# A minibinder against a streptococcal DUF1492 protein

The starting design is an 85-residue helical minibinder that lies against a DUF1492 domain-containing protein from Streptococcus. All structures here are computed, as is every verdict on whether a change helps or harms binding; nothing is measured.

Target: MNKMTIINRLKNLKTIDIEIMSKRQEIVSLRSKVLKSPQFTNMPKGTHFGNATEKLNLQIIDDTDRINKEIAELYSERQILIRAIDSLDNNLERNVIRLYYLNNYTWLEISRQLNWSIRQLQRFKDNGVAKLEKILVN

Starting design: SSTEEQIKLLEDFLKEAKGKSDEEKRELVKEAYKKLKKYEGKMGKLFRDILQTLKDVVEDPNKDVDSAIEIIKVFLELIKEEAAQ

In silico complex, binder last:
Amino acid sequence: MNKMTIINRLKNLKTIDIEIMSKRQEIVSLRSKVLKSPQFTNMPKGTHFGNATEKLNLQIIDDTDRINKEIAELYSERQILIRAIDSLDNNLERNVIRLYYLNNYTWLEISRQLNWSIRQLQRFKDNGVAKLEKILVN
Amino acid sequence: SSTEEQIKLLEDFLKEAKGKSDEEKRELVKEAYKKLKKYEGKMGKLFRDILQTLKDVVEDPNKDVDSAIEIIKVFLELIKEEAAQ
């Protein structure tokens, strides 16, 4: 696994919570369409729906299942990356990577909070990333 | 003023780099570094250290180009803070 692959996974981590939230909102919207249909809620069990209505409901179920699988994959990736980051034994490398990639602090904010120069923060980040490459062989 | 020129230069760079491939970004970053280096003699220690950090990323092909873009954002943020005082 090369260095660019790990960096891309870390870059994705910066937005993963927003992506999960957006996908959850999509599921809520889809459920609202089915649950608010008067024809669906008032029909007796076993009543044959029109072809278009039945097809729409099946599409909503399929879309919901697909989105839930995508959310699960995002949570799994998030947990994998957080566990790897938290396994770093150097406290500064671990904290710099957490603040930047998980907590979305800017480099200037991190510099001021930790009292390290921007240049030294890049060294801590680079060293931590190199270790993550070894931990995350795939 | 030199400050206003540097702000415009960096803001224009950030707009142009958006959405570009890594190869295109690397050429733009090299150009931005060269233009900023022209002001090195007028820079205080903090800005020179940030400029050196940018150089470290630009000259190492193993380093991610987006790191250089983020260092340029730090440079711009600091210039704007200084100009506002």

The binder's helix 3 meets target Arg119 through Gln52, Thr53 and Asp56. Binder Lys63 pairs with target Asp126, and binder Asp64 and Asp66 with target Lys11. Helix 4 runs past target Lys125, Gln122, Ile118, Leu108 and Arg112.

Each step modifies the running best. Substitutions are always in the binder, and the partners they touch belong to the target.

## Helices 3 and 4

Step 1 combines Asp22Asn, Asp56Glu, Asp66Gly and Glu81Ala. Asp22, in helix 2, has no steady partner; the others form salt bridges with Arg119, Lys11 and Arg112, respectively. The substitutions make predicted binding far weaker. No reliable pose emerges, perhaps because acids facing a basic surface are removed and glycine loosens helix 4.

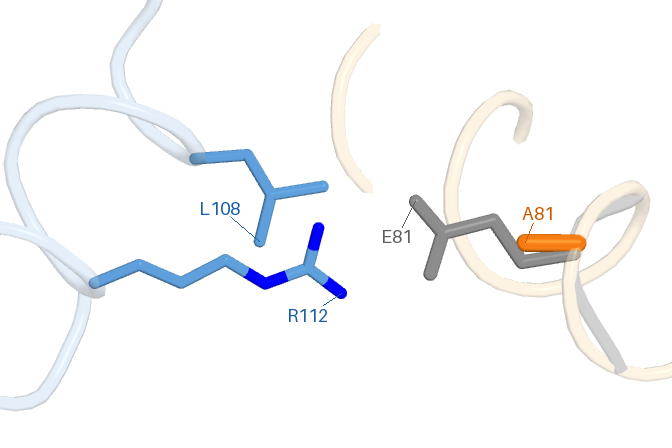
Glu81Ala overlaid on the earlier pose near Leu108 and Arg112, with the old side chain gray, the new one orange and target residues blue. Only one of the repeated predictions is pictured each time, with dashes for its possible hydrogen bonds; only those that persist from model to model count as bonds in the text.

Step 2 pairs Gln52Glu with Phe75Leu. Gln52 rests against Arg119, while Phe75, in helix 4, has no consistent partner. Of the two designs, the running best is predicted to bind far better. The variant cannot be placed with confidence, and the starting contacts do not explain why.

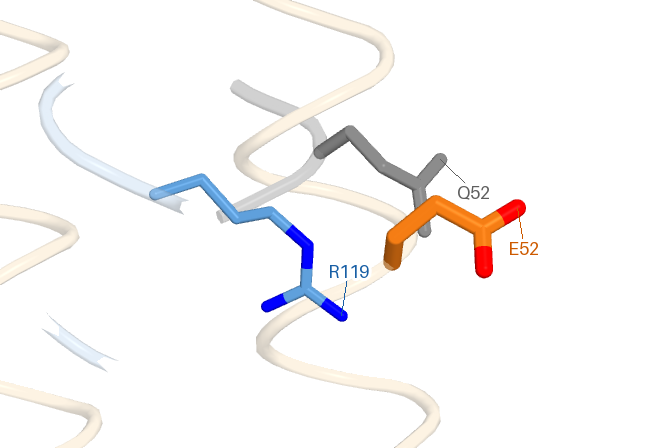
Gln52Glu beside target Arg119.

Step 3 makes Ser67Tyr, Glu70Phe, Ile71Glu and Glu81Asp in helix 4. Ser67 hydrogen-bonds to Lys125, Glu70 grazes Tyr100 and Trp107, Ile71 contacts Gln122, and Glu81 pairs with Arg112. The binding outlook is strongly negative. No dependable pose remains; the new aromatic rings may crowd the interface.

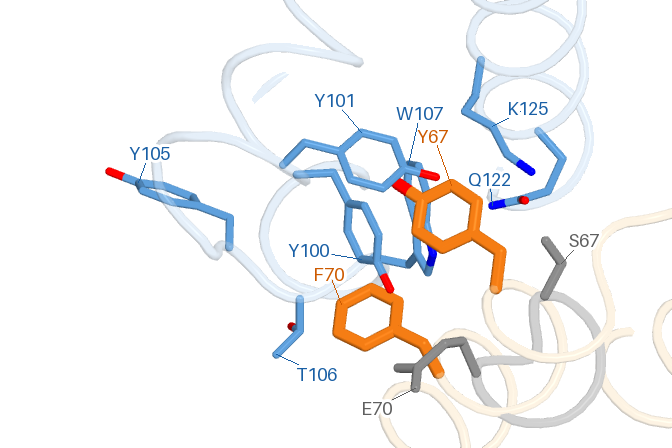
Ser67Tyr and Glu70Phe overlaid on the earlier pose near target Tyr100, Trp107 and Lys125.

Step 4 makes Ile71Ala and Glu77Gln, at residues that lie against Gln122 and Leu108. The pair makes predicted binding stronger, and the variant becomes the running best. The pose shifts: Ala71 sits against Trp107, and Gln77 has no steady partner. Binder Asp22 gains a salt bridge with Lys11, Asp49 reaches Arg119, and Thr53 now hydrogen-bonds to that arginine. Binder Leu78 leaves Leu108, and Glu81 leaves Arg112. The smaller alanine plausibly lets helix 4 settle closer, although neither substitution is tested alone.

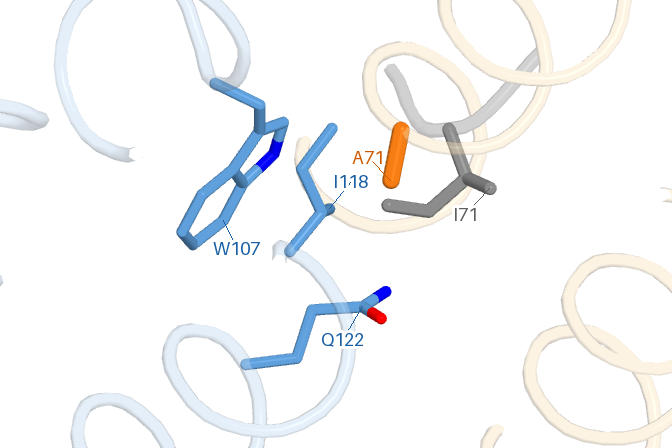
Ile71Ala among target Trp107, Ile118 and Gln122.

Step 5 tries Asp49Glu, Ser67Asn, Glu70Asp and Phe75Tyr. In the current pose, Asp49 touches Arg119; Ser67 contacts Tyr100, hydrogen-bonds to Lys125 and makes a backbone hydrogen bond with Trp107; Glu70 brushes Tyr100 and Trp107; and Phe75 covers Ile118 and Arg119. The better predicted binder is the running best. Asn67 turns to Gln122, Lys125 and Asp126, and Asp70 hydrogen-bonds to Tyr100. However, Glu49 hardly reaches Arg119, Tyr75 keeps only Ile118, and the Asp22 and Thr53 bonds vanish. A looser hold on Arg119 and Lys11 may outweigh the gains.

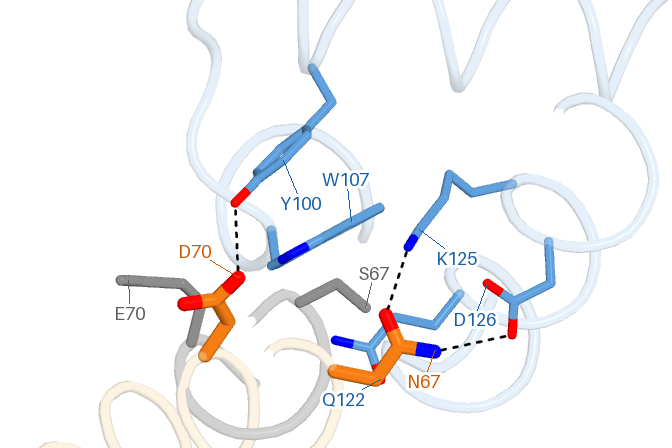
Ser67Asn and Glu70Asp near target Tyr100, Gln122 and Lys125, with the old binder overlaid on the new pose.

Step 6 makes Gln52Met and, in helix 4, Ala68Phe. The old residues only skim Arg119 and Gln122, respectively. The outlook for binding is negative. Met52 remains peripheral, while Phe68 presses against Gln122 and Asp126. The added contact does not help, possibly because a nonpolar ring suits these polar partners poorly.

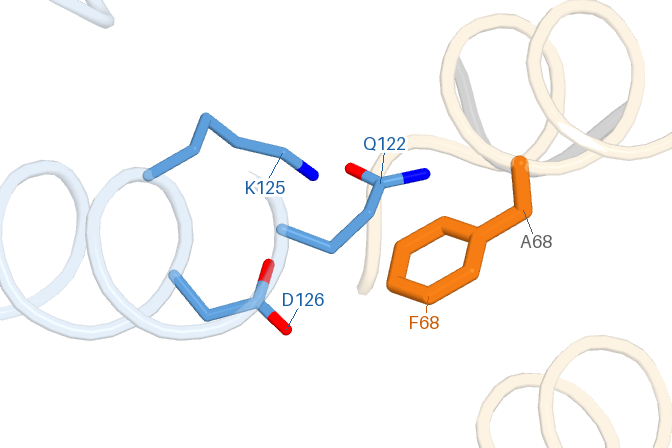
Ala68Phe beside target Gln122, Lys125 and Asp126.

## The loop and the face of helix 4

Step 7 combines Asp64Trp and Phe75Tyr. Loop residue Asp64 touches Ile7, pairs with Lys11 and hydrogen-bonds to Tyr101; Phe75 covers Ile118 and Arg119. The pair makes predicted binding much weaker. The binder takes a different pose, with Trp64 grazing Gln113 and Tyr75 against Phe124. Tryptophan cannot replace the acid's salt bridge, which probably helps anchor the loop.

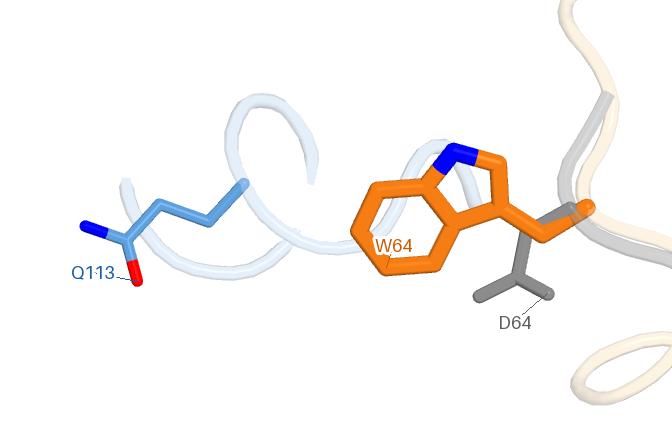
Asp64Trp near target Gln113, with the old binder overlaid on the new pose.

Step 8 makes Gln52Glu, at the edge of Arg119, and Ala71Ser, against Trp107. Neither the variant nor the running best is predicted to bind clearly better, so the running best stays. Glu52 remains marginal, and Ser71 keeps Trp107 while hydrogen-bonding to Gln122. Serine is apparently small enough to fit. Tolerance of Gln52Glu here casts suspicion on Phe75Leu in step 2, though the background differs.

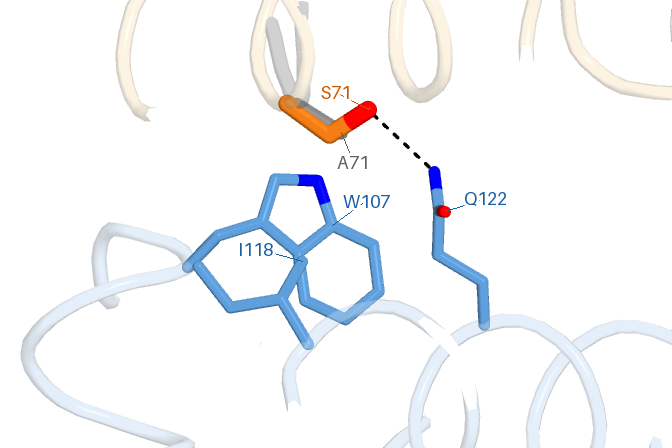
Ala71Ser among target Trp107, Ile118 and Gln122.

Step 9 introduces Asn62Ser, Asp64Phe, Ser67Asp and Ala71Arg. Loop residue Asn62 skims Ile7, Asp64 holds Lys11 and Tyr101, Ser67 meets Tyr100, Trp107 and Lys125, and Ala71 meets Trp107. The binding outlook is very poor. No convincing pose is found. Losing the loop acid and forcing arginine into alanine's space are both plausible causes.

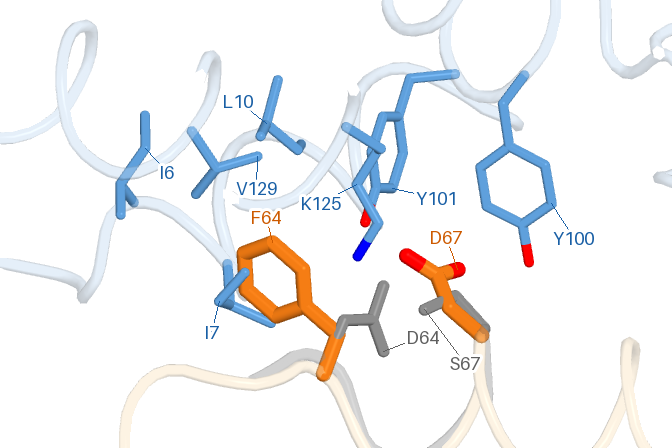
Asp64Phe and Ser67Asp overlaid on the earlier pose near target Ile7, Tyr100, Tyr101 and Lys125.

Step 10 makes Glu59Lys, Lys63Ser, Glu70Asp and Phe75Lys. Glu59, in helix 3, has no steady partner, Lys63 pairs with Asp126 close to Lys125, Glu70 brushes Tyr100 and Trp107, and Phe75 covers Ile118 and Arg119. Together they greatly weaken predicted binding. The pose becomes uncertain, perhaps because a salt bridge is removed and a positive charge is brought toward Arg119.

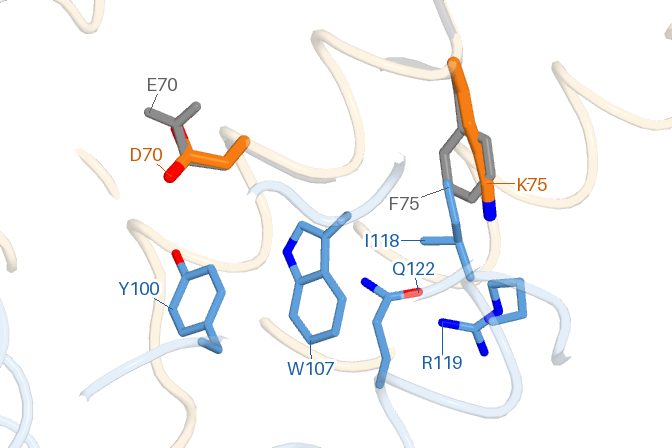
Phe75Lys and Glu70Asp overlaid on the earlier pose near target Tyr100, Ile118 and Arg119.

Step 11 pairs Glu70Gln with Ala71Leu. Glu70 lightly touches Tyr100 and Trp107, and Ala71 sits against Trp107. The running best is by far the better predicted binder. The variant has no reliable placement. Leucine may restore the bulk removed in step 4, though the lost charge could also matter.

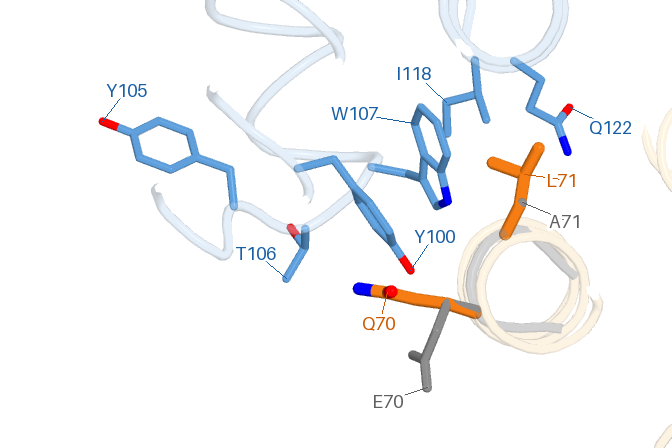
Ala71Leu and Glu70Gln overlaid on the earlier pose near target Tyr100, Trp107 and Gln122.

## Around Arg119, Tyr100 and Lys11

Step 12 makes Asp49Ser, Gln52Glu, Glu70Trp and Phe75Asn. Asp49 and, marginally, Gln52 touch Arg119, Glu70 borders Tyr100 and Trp107, and Phe75 covers Ile118 and Arg119. The outlook for binding is sharply negative. No trustworthy pose results. Asparagine probably covers Ile118 poorly, and tryptophan may not fit beside the target's rings.

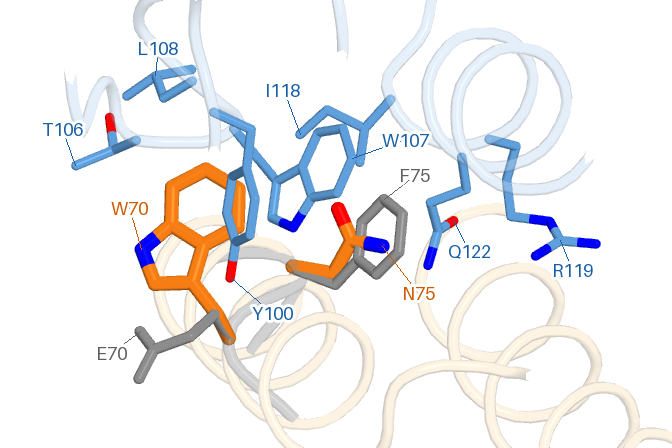
Glu70Trp and Phe75Asn overlaid on the earlier pose near target Tyr100, Trp107, Ile118 and Arg119.

Step 13 combines Asp66Asn and Glu70Met. Asp66 pairs with Lys11, and Glu70 grazes Tyr100 and Trp107. The substitutions make predicted binding far weaker, leaving the pose unresolved. Asparagine keeps aspartate's shape but not its charge, and methionine removes another acid, so lost attraction to the target is a reasonable explanation.

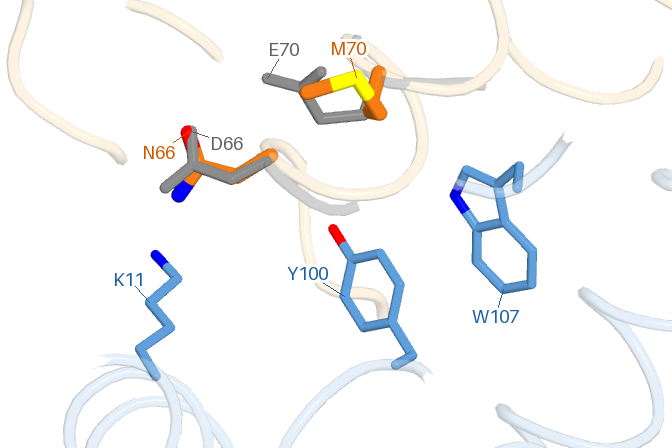
Glu70Met and Asp66Asn overlaid on the earlier pose near target Lys11, Tyr100 and Trp107.

Step 14 makes Ala17Val in helix 1, Glu27Lys and Leu28Ile in helix 2, and Glu70Asp. Only Glu70 touches the target, lightly, at Tyr100 and Trp107. The better predicted binder is the variant, which becomes the running best. Asp70 hydrogen-bonds to Tyr100, while the other new residues stay off the interface. The shorter acid seems well placed, but it also appears in the weaker variants of steps 5 and 10, and the distant substitutions may contribute through the fold.

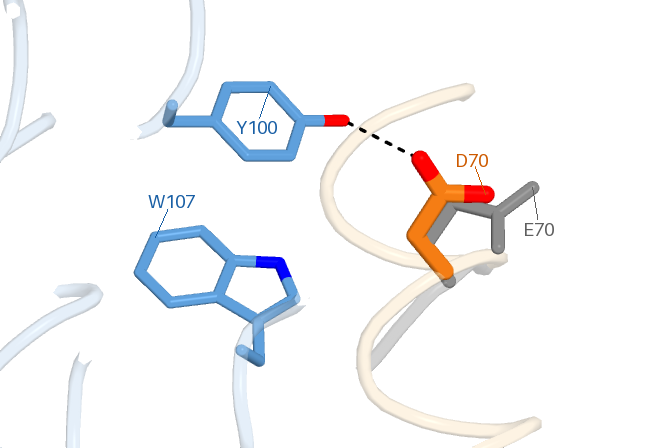
Glu70Asp beside target Tyr100 and Trp107.

Step 15 tries Asp22Phe, Lys63Glu, Asp66Asn and Phe75Leu. Asp22 and Asp66 pair with Lys11, Lys63 pairs with Asp126, and Phe75 covers Ile118 and Arg119. The binding outlook is strongly negative. In a different pose, Phe22 has no steady partner, Glu63 pairs with Arg119 and Arg123, Asn66 skims Asp126, and Leu75 keeps only Ile118. The altered charges probably no longer match the original site.

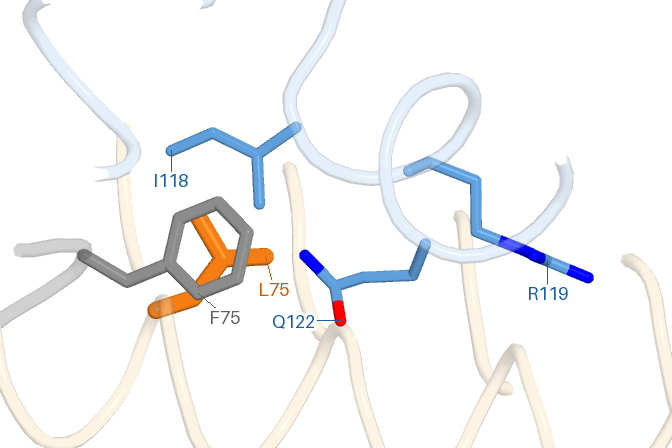
Phe75Leu near target Ile118, Arg119 and Gln122.

Step 16 makes Gln52Glu, Lys63Ser, Ala71Ser and Phe75Lys. Gln52 borders Arg119, Lys63 pairs with Asp126, Ala71 meets Trp107, and Phe75 covers Ile118 and Arg119. The set makes predicted binding much weaker. Glu52 and Ser71 behave as in step 8, Ser63 only brushes Ile7, and Lys75 retains just Ile118. Binder Asp49 and Thr53 lose Arg119, and Ser67 loses its bond to Lys125. Because Gln52Glu and Ala71Ser were tolerated together, the new residues at 63 and 75 are the likelier causes.

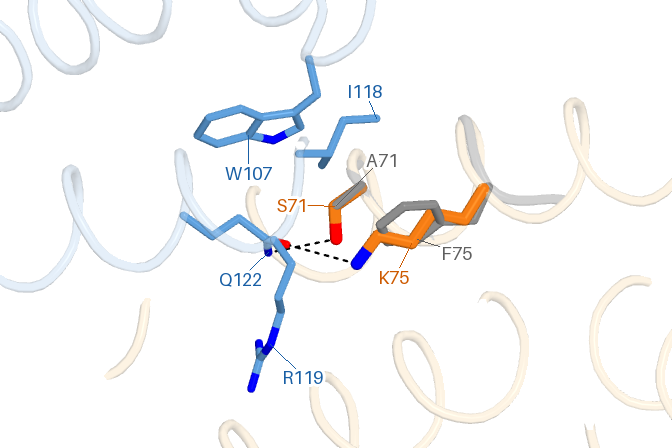
Phe75Lys and Ala71Ser near target Trp107, Ile118, Arg119 and Gln122.

## The whole interface

The best design is that of step 14, carrying Ala17Val, Glu27Lys, Leu28Ile, Glu70Asp, Ile71Ala and Glu77Gln. It is predicted to bind far better than the start, with a confidently modelled interface.

Final design: SSTEEQIKLLEDFLKEVKGKSDEEKRKIVKEAYKKLKKYEGKMGKLFRDILQTLKDVVEDPNKDVDSAIDAIKVFLQLIKEEAAQ

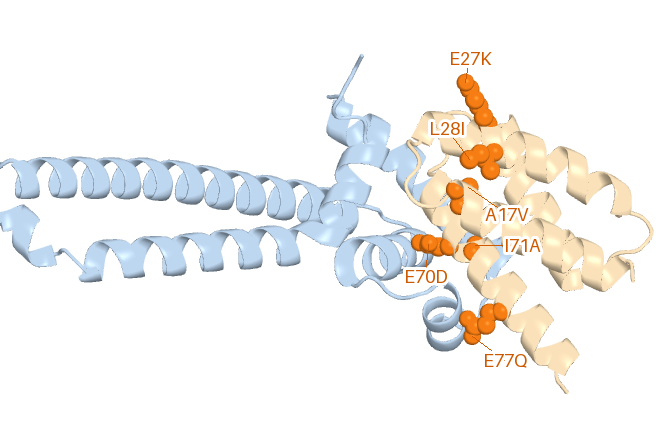
The final complex, with the target pale blue, the binder pale orange and side chains that differ from the start as orange spheres.

The predictions favor a binder that matches the target's charges: aspartates at binder positions 22, 64 and 66 for Lys11, Asp49, Thr53 and Asp56 around Arg119, and Lys63 opposite Asp126. Along helix 4, they favor compact residues near target Tyr100 and Trp107: serine at 67, aspartate at 70, and alanine or serine at 71. Binder Val74 supplies nonpolar contact with Leu108 and Ile118, and Phe75 with Ile118 and Arg119.

Since substitutions always come in groups, these preferences are inferences. The predictions argue against bulk at binder positions 67, 68, 70 and 71, against neutralizing the acids facing Lys11, and against replacing Lys63 or Phe75.